# Residue swaps in an antibody Fv against a bacterial DUF3718 domain-containing protein

Target sequence: MKIQHAFAALTLGCLSLGATAAMSPDVENKLIAVCKTGLSDSQVQFLSTMKEHRINETRVFPRLVCNGETFYDFAVSNGSNRTAERIARYLPGKVTIKDLAMNHADEMLYVEFDK

Starting Fv: VH: EVQLVQSGAEVKKPGASVKVSCKASGYNIFYSGMYWVRQAPGQGLEWIGEILAYSRKINFNEKFKSRATLTVDTSTSTAYLELSSLRSEDTAVYYCARGRTGGYWGQGTLVTVSS VL: DIQMTQSPSSLSASVGDRVTITCKASQNVKSFLAWFQQKPGKAPKGLIYSASRLHSGVPSRFSGSGSGTDFTLTISSLQPEDFATYYCQQVYSVPFTFGQGTKVEIK

The site on this DUF3718 protein is largely helical and centres on Tyr72 to Glu85, with Leu39 and the loop residues Glu69, Phe113 and Asp114 alongside. Binder residues are marked HC (heavy chain) or LC (light chain), unmarked residues are the target's, and numbering is sequential along each chain.

All structures and effects come from comparing computed models, not from measurement. Each variant is built on and judged against the template, the best design so far.

## HC F30R and HC G33I

HC Phe30 has no stable contact, while HC Gly33 shares a backbone hydrogen bond with Ser77. Predicted binding improves greatly after these swaps, and the variant becomes the template.

HC Ile33 packs against Asn78 and bonds to it through the backbone, while HC Arg30 grazes Asp114. HC Arg100 and HC Thr101 now engage Ser77, and HC Leu52 reaches Leu39, though some contacts with Glu69, Phe74 and Asn81 go. A closer fit around Ser77 and Asn78 may explain the pair's gain.

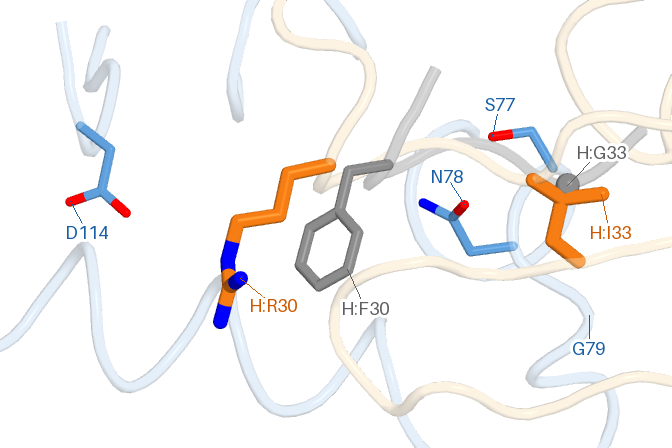
HC G33I and HC F30R near Ser77, Asn78 and Asp114, with old side chains gray, new ones orange and target residues blue. The close-ups each come from a single predicted structure, whose polar contacts are dashed; the description keeps to bonds found in a majority of the models.

## HC R30D and LC F32L

HC Arg30 grazes Asp114, and LC Phe32 lies against Asn81 and Glu85. This variant is predicted to fall far short of the template. No reliable pose emerges, perhaps because aspartate repels Asp114 or leucine covers the helix less well than a ring.

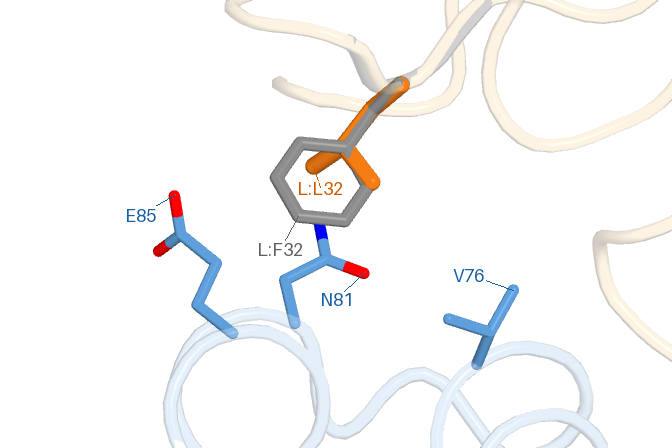
LC F32L overlaid on the template's pose, beside Val76, Asn81 and Glu85.

## HC G99N and LC R53Y

HC Gly99 just reaches Ser77, and LC Arg53 rests on Tyr72. The swaps weaken modelled binding. HC Asn99 packs against Ser77 and LC Tyr53 spans Tyr72 and Lys94, but HC Thr101 leaves Val76. Replacing the flexible glycine may strain CDR-H3.

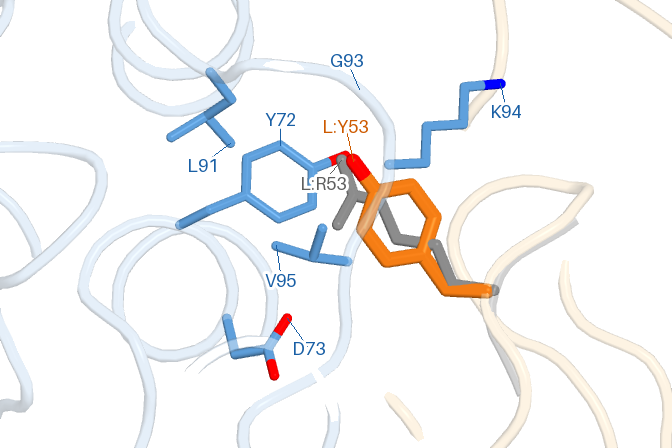
LC R53Y beside Tyr72, Lys94 and Val95.

## HC R30S and LC F32R

Serine replaces the arginine near Asp114, and arginine replaces the ring on Asn81 and Glu85. Against the template, the variant loses heavily on predicted affinity. The Fv docks differently, with LC Arg32 salt-bridged to Glu112 and HC Ser30 unengaged, suggesting that the ring helps set the pose.

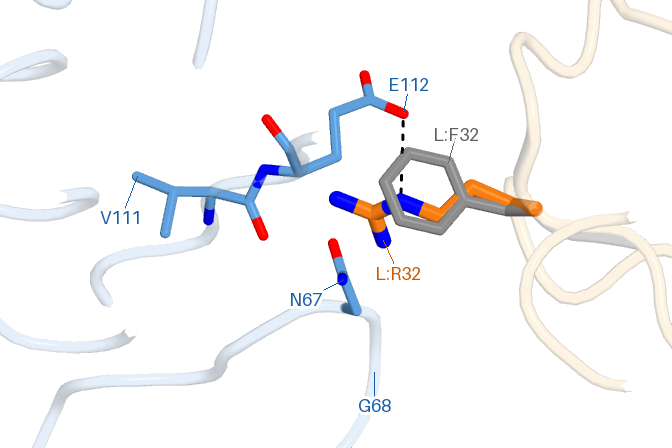
LC F32R near Asn67 and Glu112, with the template superposed.

## HC S32T and HC Y54L

HC Ser32 brushes Glu69 and Asn78, while HC Tyr54 leans on Leu39. Computed binding deteriorates sharply. The Fv cannot be placed with confidence, so poorer coverage of the hydrophobic Leu39 is only a possible cause.

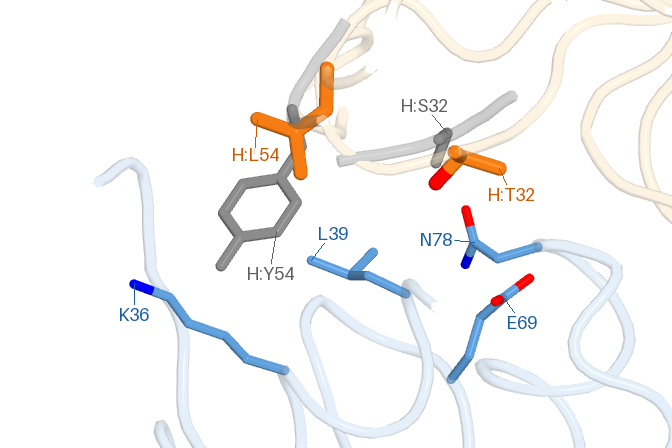
HC Y54L and HC S32T with Leu39, Glu69 and Asn78.

## LC F32L and LC R53I

LC Phe32 covers Asn81 and Glu85, and LC Arg53 meets Tyr72. With both made aliphatic, the Fv greatly underperforms the template in predicted binding. Its placement is uncertain, and the smaller side chains may offer these helical residues too little surface.

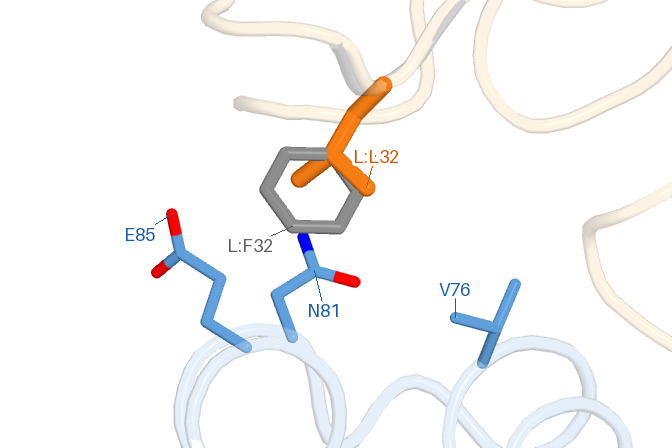
LC F32L near Asn81 and Glu85, overlaid on the template's pose.

## HC I33L and LC R53K

HC Ile33 holds Asn78, and LC Arg53 lies against Tyr72. The swaps make little difference to expected binding and are not kept. HC Leu33 and LC Lys53 reproduce those contacts, probably because each preserves its predecessor's chemical character.

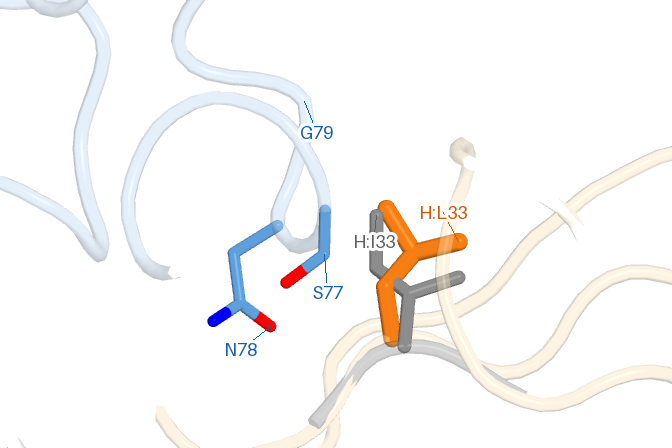
HC I33L beside Ser77, Asn78 and Gly79.

## LC V29I and LC F96L

Neither LC Val29 nor LC Phe96 touches the target consistently. The variant wins on predicted affinity and becomes the template.

The new residues also lack steady contacts, but LC Lys30 gains packing against Glu85 and LC Tyr92 a backbone hydrogen bond to Asn81. One or both swaps may act indirectly, by adjusting how the light-chain loops sit.

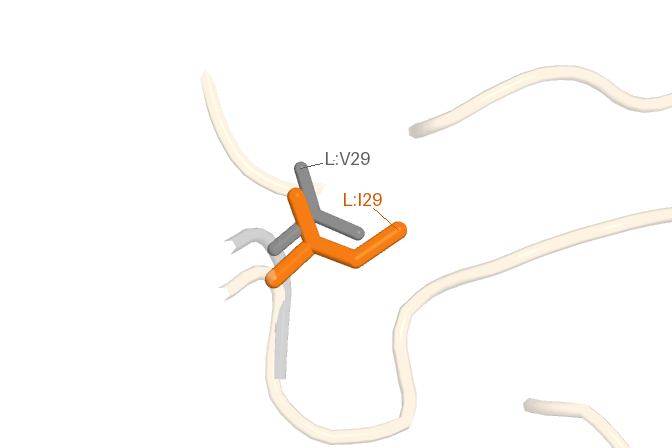
LC V29I, with no target residue close enough to draw.

## HC N28W and HC R100N

HC Asn28 skims Phe113 and Asp114, while HC Arg100 bonds to the Ser77 backbone and packs against Ser77 and Gly79. Predicted binding drops steeply, leaving no dependable pose. Asparagine may be too short for that packing, or tryptophan too bulky for the rim.

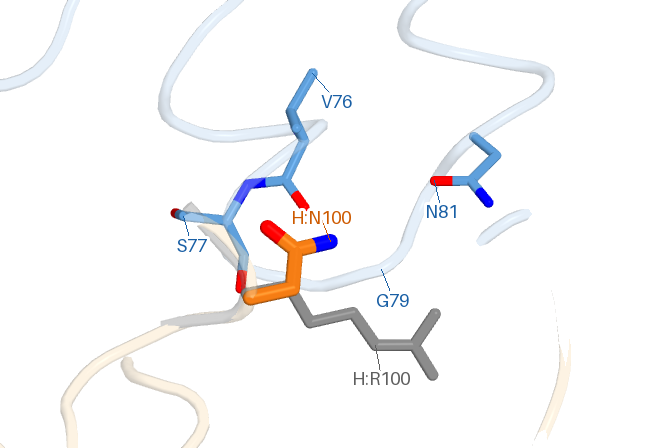
HC R100N overlaid on the template's pose, near Ser77 and Gly79.

## LC K30I and LC Y92S

LC Lys30 packs and forms a salt bridge with Glu85, and the LC Tyr92 backbone bonds to Asn81. This variant roughly matches the template in modelled binding and is set aside.

LC Ile30 keeps the packing, LC Ser92 keeps the bond, and HC Tyr31 picks up Phe74. The salt bridge appears dispensable here, and a backbone bond need not depend on its side chain.

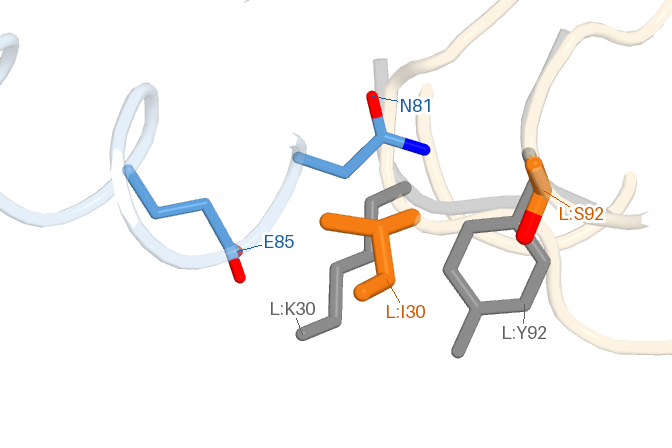
LC K30I and LC Y92S beside Asn81 and Glu85.

## HC Y31F and HC R98D

HC Tyr31 sits among Leu39, Phe113 and Asp114, hydrogen-bonding to Asp114 and, by its backbone, Asn78. HC Arg98 pairs with Glu69. The swaps make predicted binding much worse, and no clear pose results. Phenylalanine lacks the hydroxyl and aspartate probably repels Glu69, so either could be responsible.

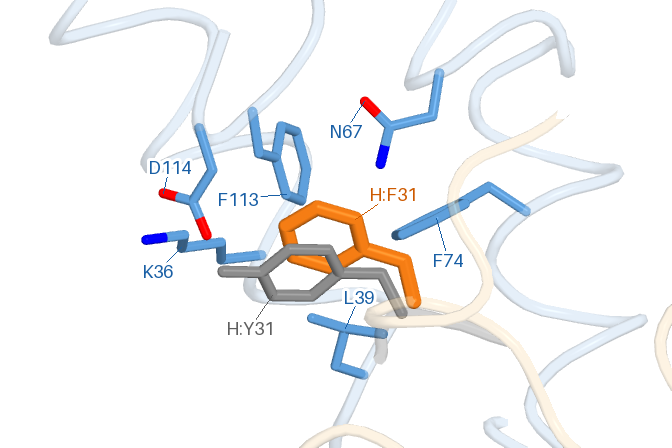
HC Y31F overlaid on the template's pose, among Leu39, Phe113 and Asp114.

## HC I33G and LC R53Y

HC Ile33 holds Asn78, while LC Arg53 meets Tyr72 and, in this template, bonds to the Val95 backbone. The variant loses badly on computed affinity and has no trustworthy pose. Each new residue allows docking in an earlier design, so the costs of lost packing and a lost bond may compound.

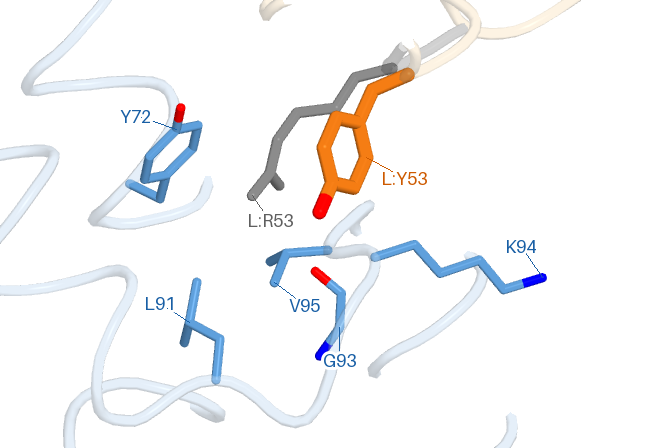
LC R53Y overlaid on the template's pose, near Tyr72 and Val95.

## HC I33V and LC F32L

These swaps shrink the isoleucine on Asn78 and the phenylalanine on Asn81 and Glu85. Expected binding deteriorates greatly. In a different pose, the HC Val33 backbone bonds to Asp73 and LC Leu32 meets Asn67 and Glu112. Every variant lacking LC Phe32 fares much worse, which implicates the ring, although it is never swapped alone.

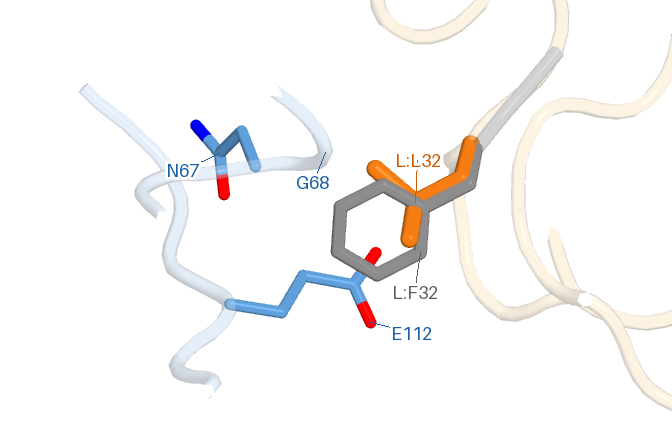
LC F32L near Asn67 and Glu112, with the template superposed.

## HC R30F and LC V91T

In this template HC Arg30 forms a salt bridge with Asp114, and the LC Val91 backbone bonds to Asn81. The variant trails far behind in predicted binding. The Fv reorients, with HC Phe30 grazing Pro92 and Gly93 and LC Thr91 hydrogen-bonding to Glu112. Losing the charge pair or adding a hydroxyl may favor the move.

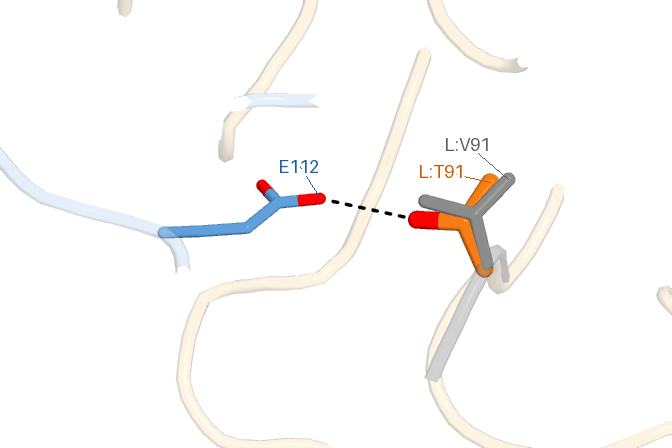
LC V91T beside Glu112, with the template superposed.

## HC I33K and HC R100H

HC Ile33 and HC Arg100 together grip Ser77 to Gly79. The swaps make modelled binding far weaker, with no settled pose. Lysine may bury a charge against Asn78, and histidine lacks arginine's reach.

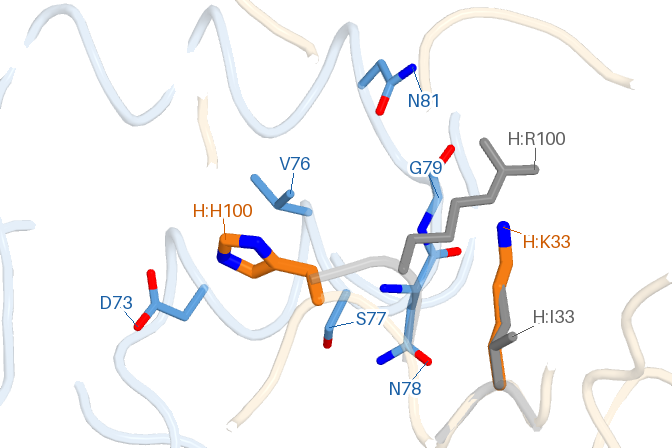
HC R100H and HC I33K overlaid on the template's pose, around Ser77, Asn78 and Gly79.

## HC Y31H and LC V91T

HC Tyr31 contacts Leu39, Asn78, Phe113 and Asp114, and LC Val91 bonds to Asn81. The variant loses by a wide margin on predicted affinity. The pose shifts, taking HC His31 to Thr70, Tyr72 and Leu91 and leaving LC Thr91 without a stable partner. Histidine may underfill tyrosine's site, though LC V91T is again a suspect.

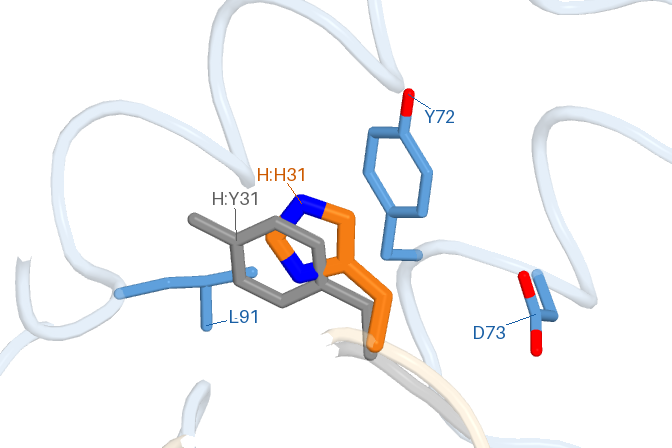
HC Y31H near Tyr72 and Leu91, with the template superposed.

## HC S32T and HC Y54R

HC Ser32 lightly contacts Glu69 and Asn78, and HC Tyr54 covers Leu39. Predicted binding declines. HC Thr32 only brushes Glu69, Ser77 and Asn78, and HC Arg54 scarcely reaches Leu39, although HC Tyr31 gains Phe74. Leu39 may prefer an aromatic partner, but both variants that remove this ring also carry HC S32T.

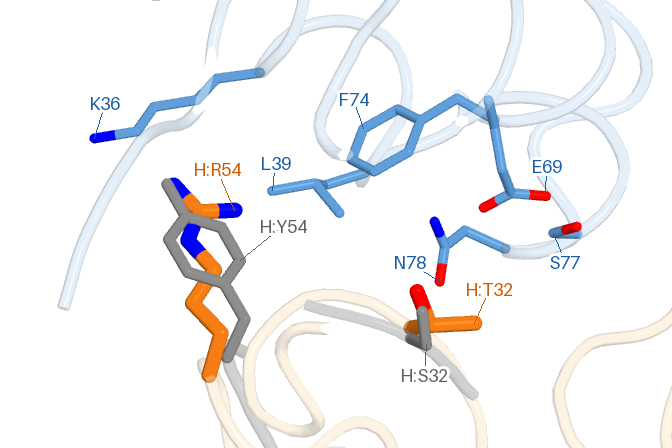
HC S32T and HC Y54R with Leu39, Glu69, Ser77 and Asn78.

## The final design and what the target wants

The best design carries HC F30R, HC G33I, LC V29I and LC F96L. It is predicted to bind far better than the starting Fv, through a confidently modelled interface.

Final Fv: VH: EVQLVQSGAEVKKPGASVKVSCKASGYNIRYSIMYWVRQAPGQGLEWIGEILAYSRKINFNEKFKSRATLTVDTSTSTAYLELSSLRSEDTAVYYCARGRTGGYWGQGTLVTVSS VL: DIQMTQSPSSLSASVGDRVTITCKASQNIKSFLAWFQQKPGKAPKGLIYSASRLHSGVPSRFSGSGSGTDFTLTISSLQPEDFATYYCQQVYSVPLTFGQGTKVEIK

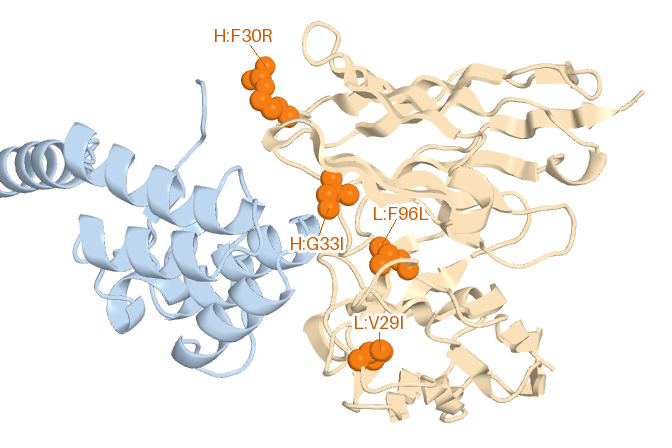
The final complex, with the target pale blue, the binder pale orange and side chains that differ from the start as orange spheres.

Because all swaps come in pairs, preferences at single positions are inferences. At the centre, the predictions favor isoleucine or leucine at HC 33 against Asn78, with HC Arg100 and HC Thr101 along Val76 to Gly79. They favor aromatic rings on either side: HC Tyr31 and HC Tyr54 around Leu39, and LC Phe32 over Asn81 and Glu85. Arginines at HC 30 and HC 98 complement Asp114 and Glu69, and a long basic side chain at LC 53 suits Tyr72.

LC 30 and LC 92 appear tolerant, and small changes just behind the interface can help. The predictions argue against replacing the three aromatic anchors, putting acids opposite the target's acids, shrinking or charging HC 33, shortening HC Arg100, or placing threonine at LC 91.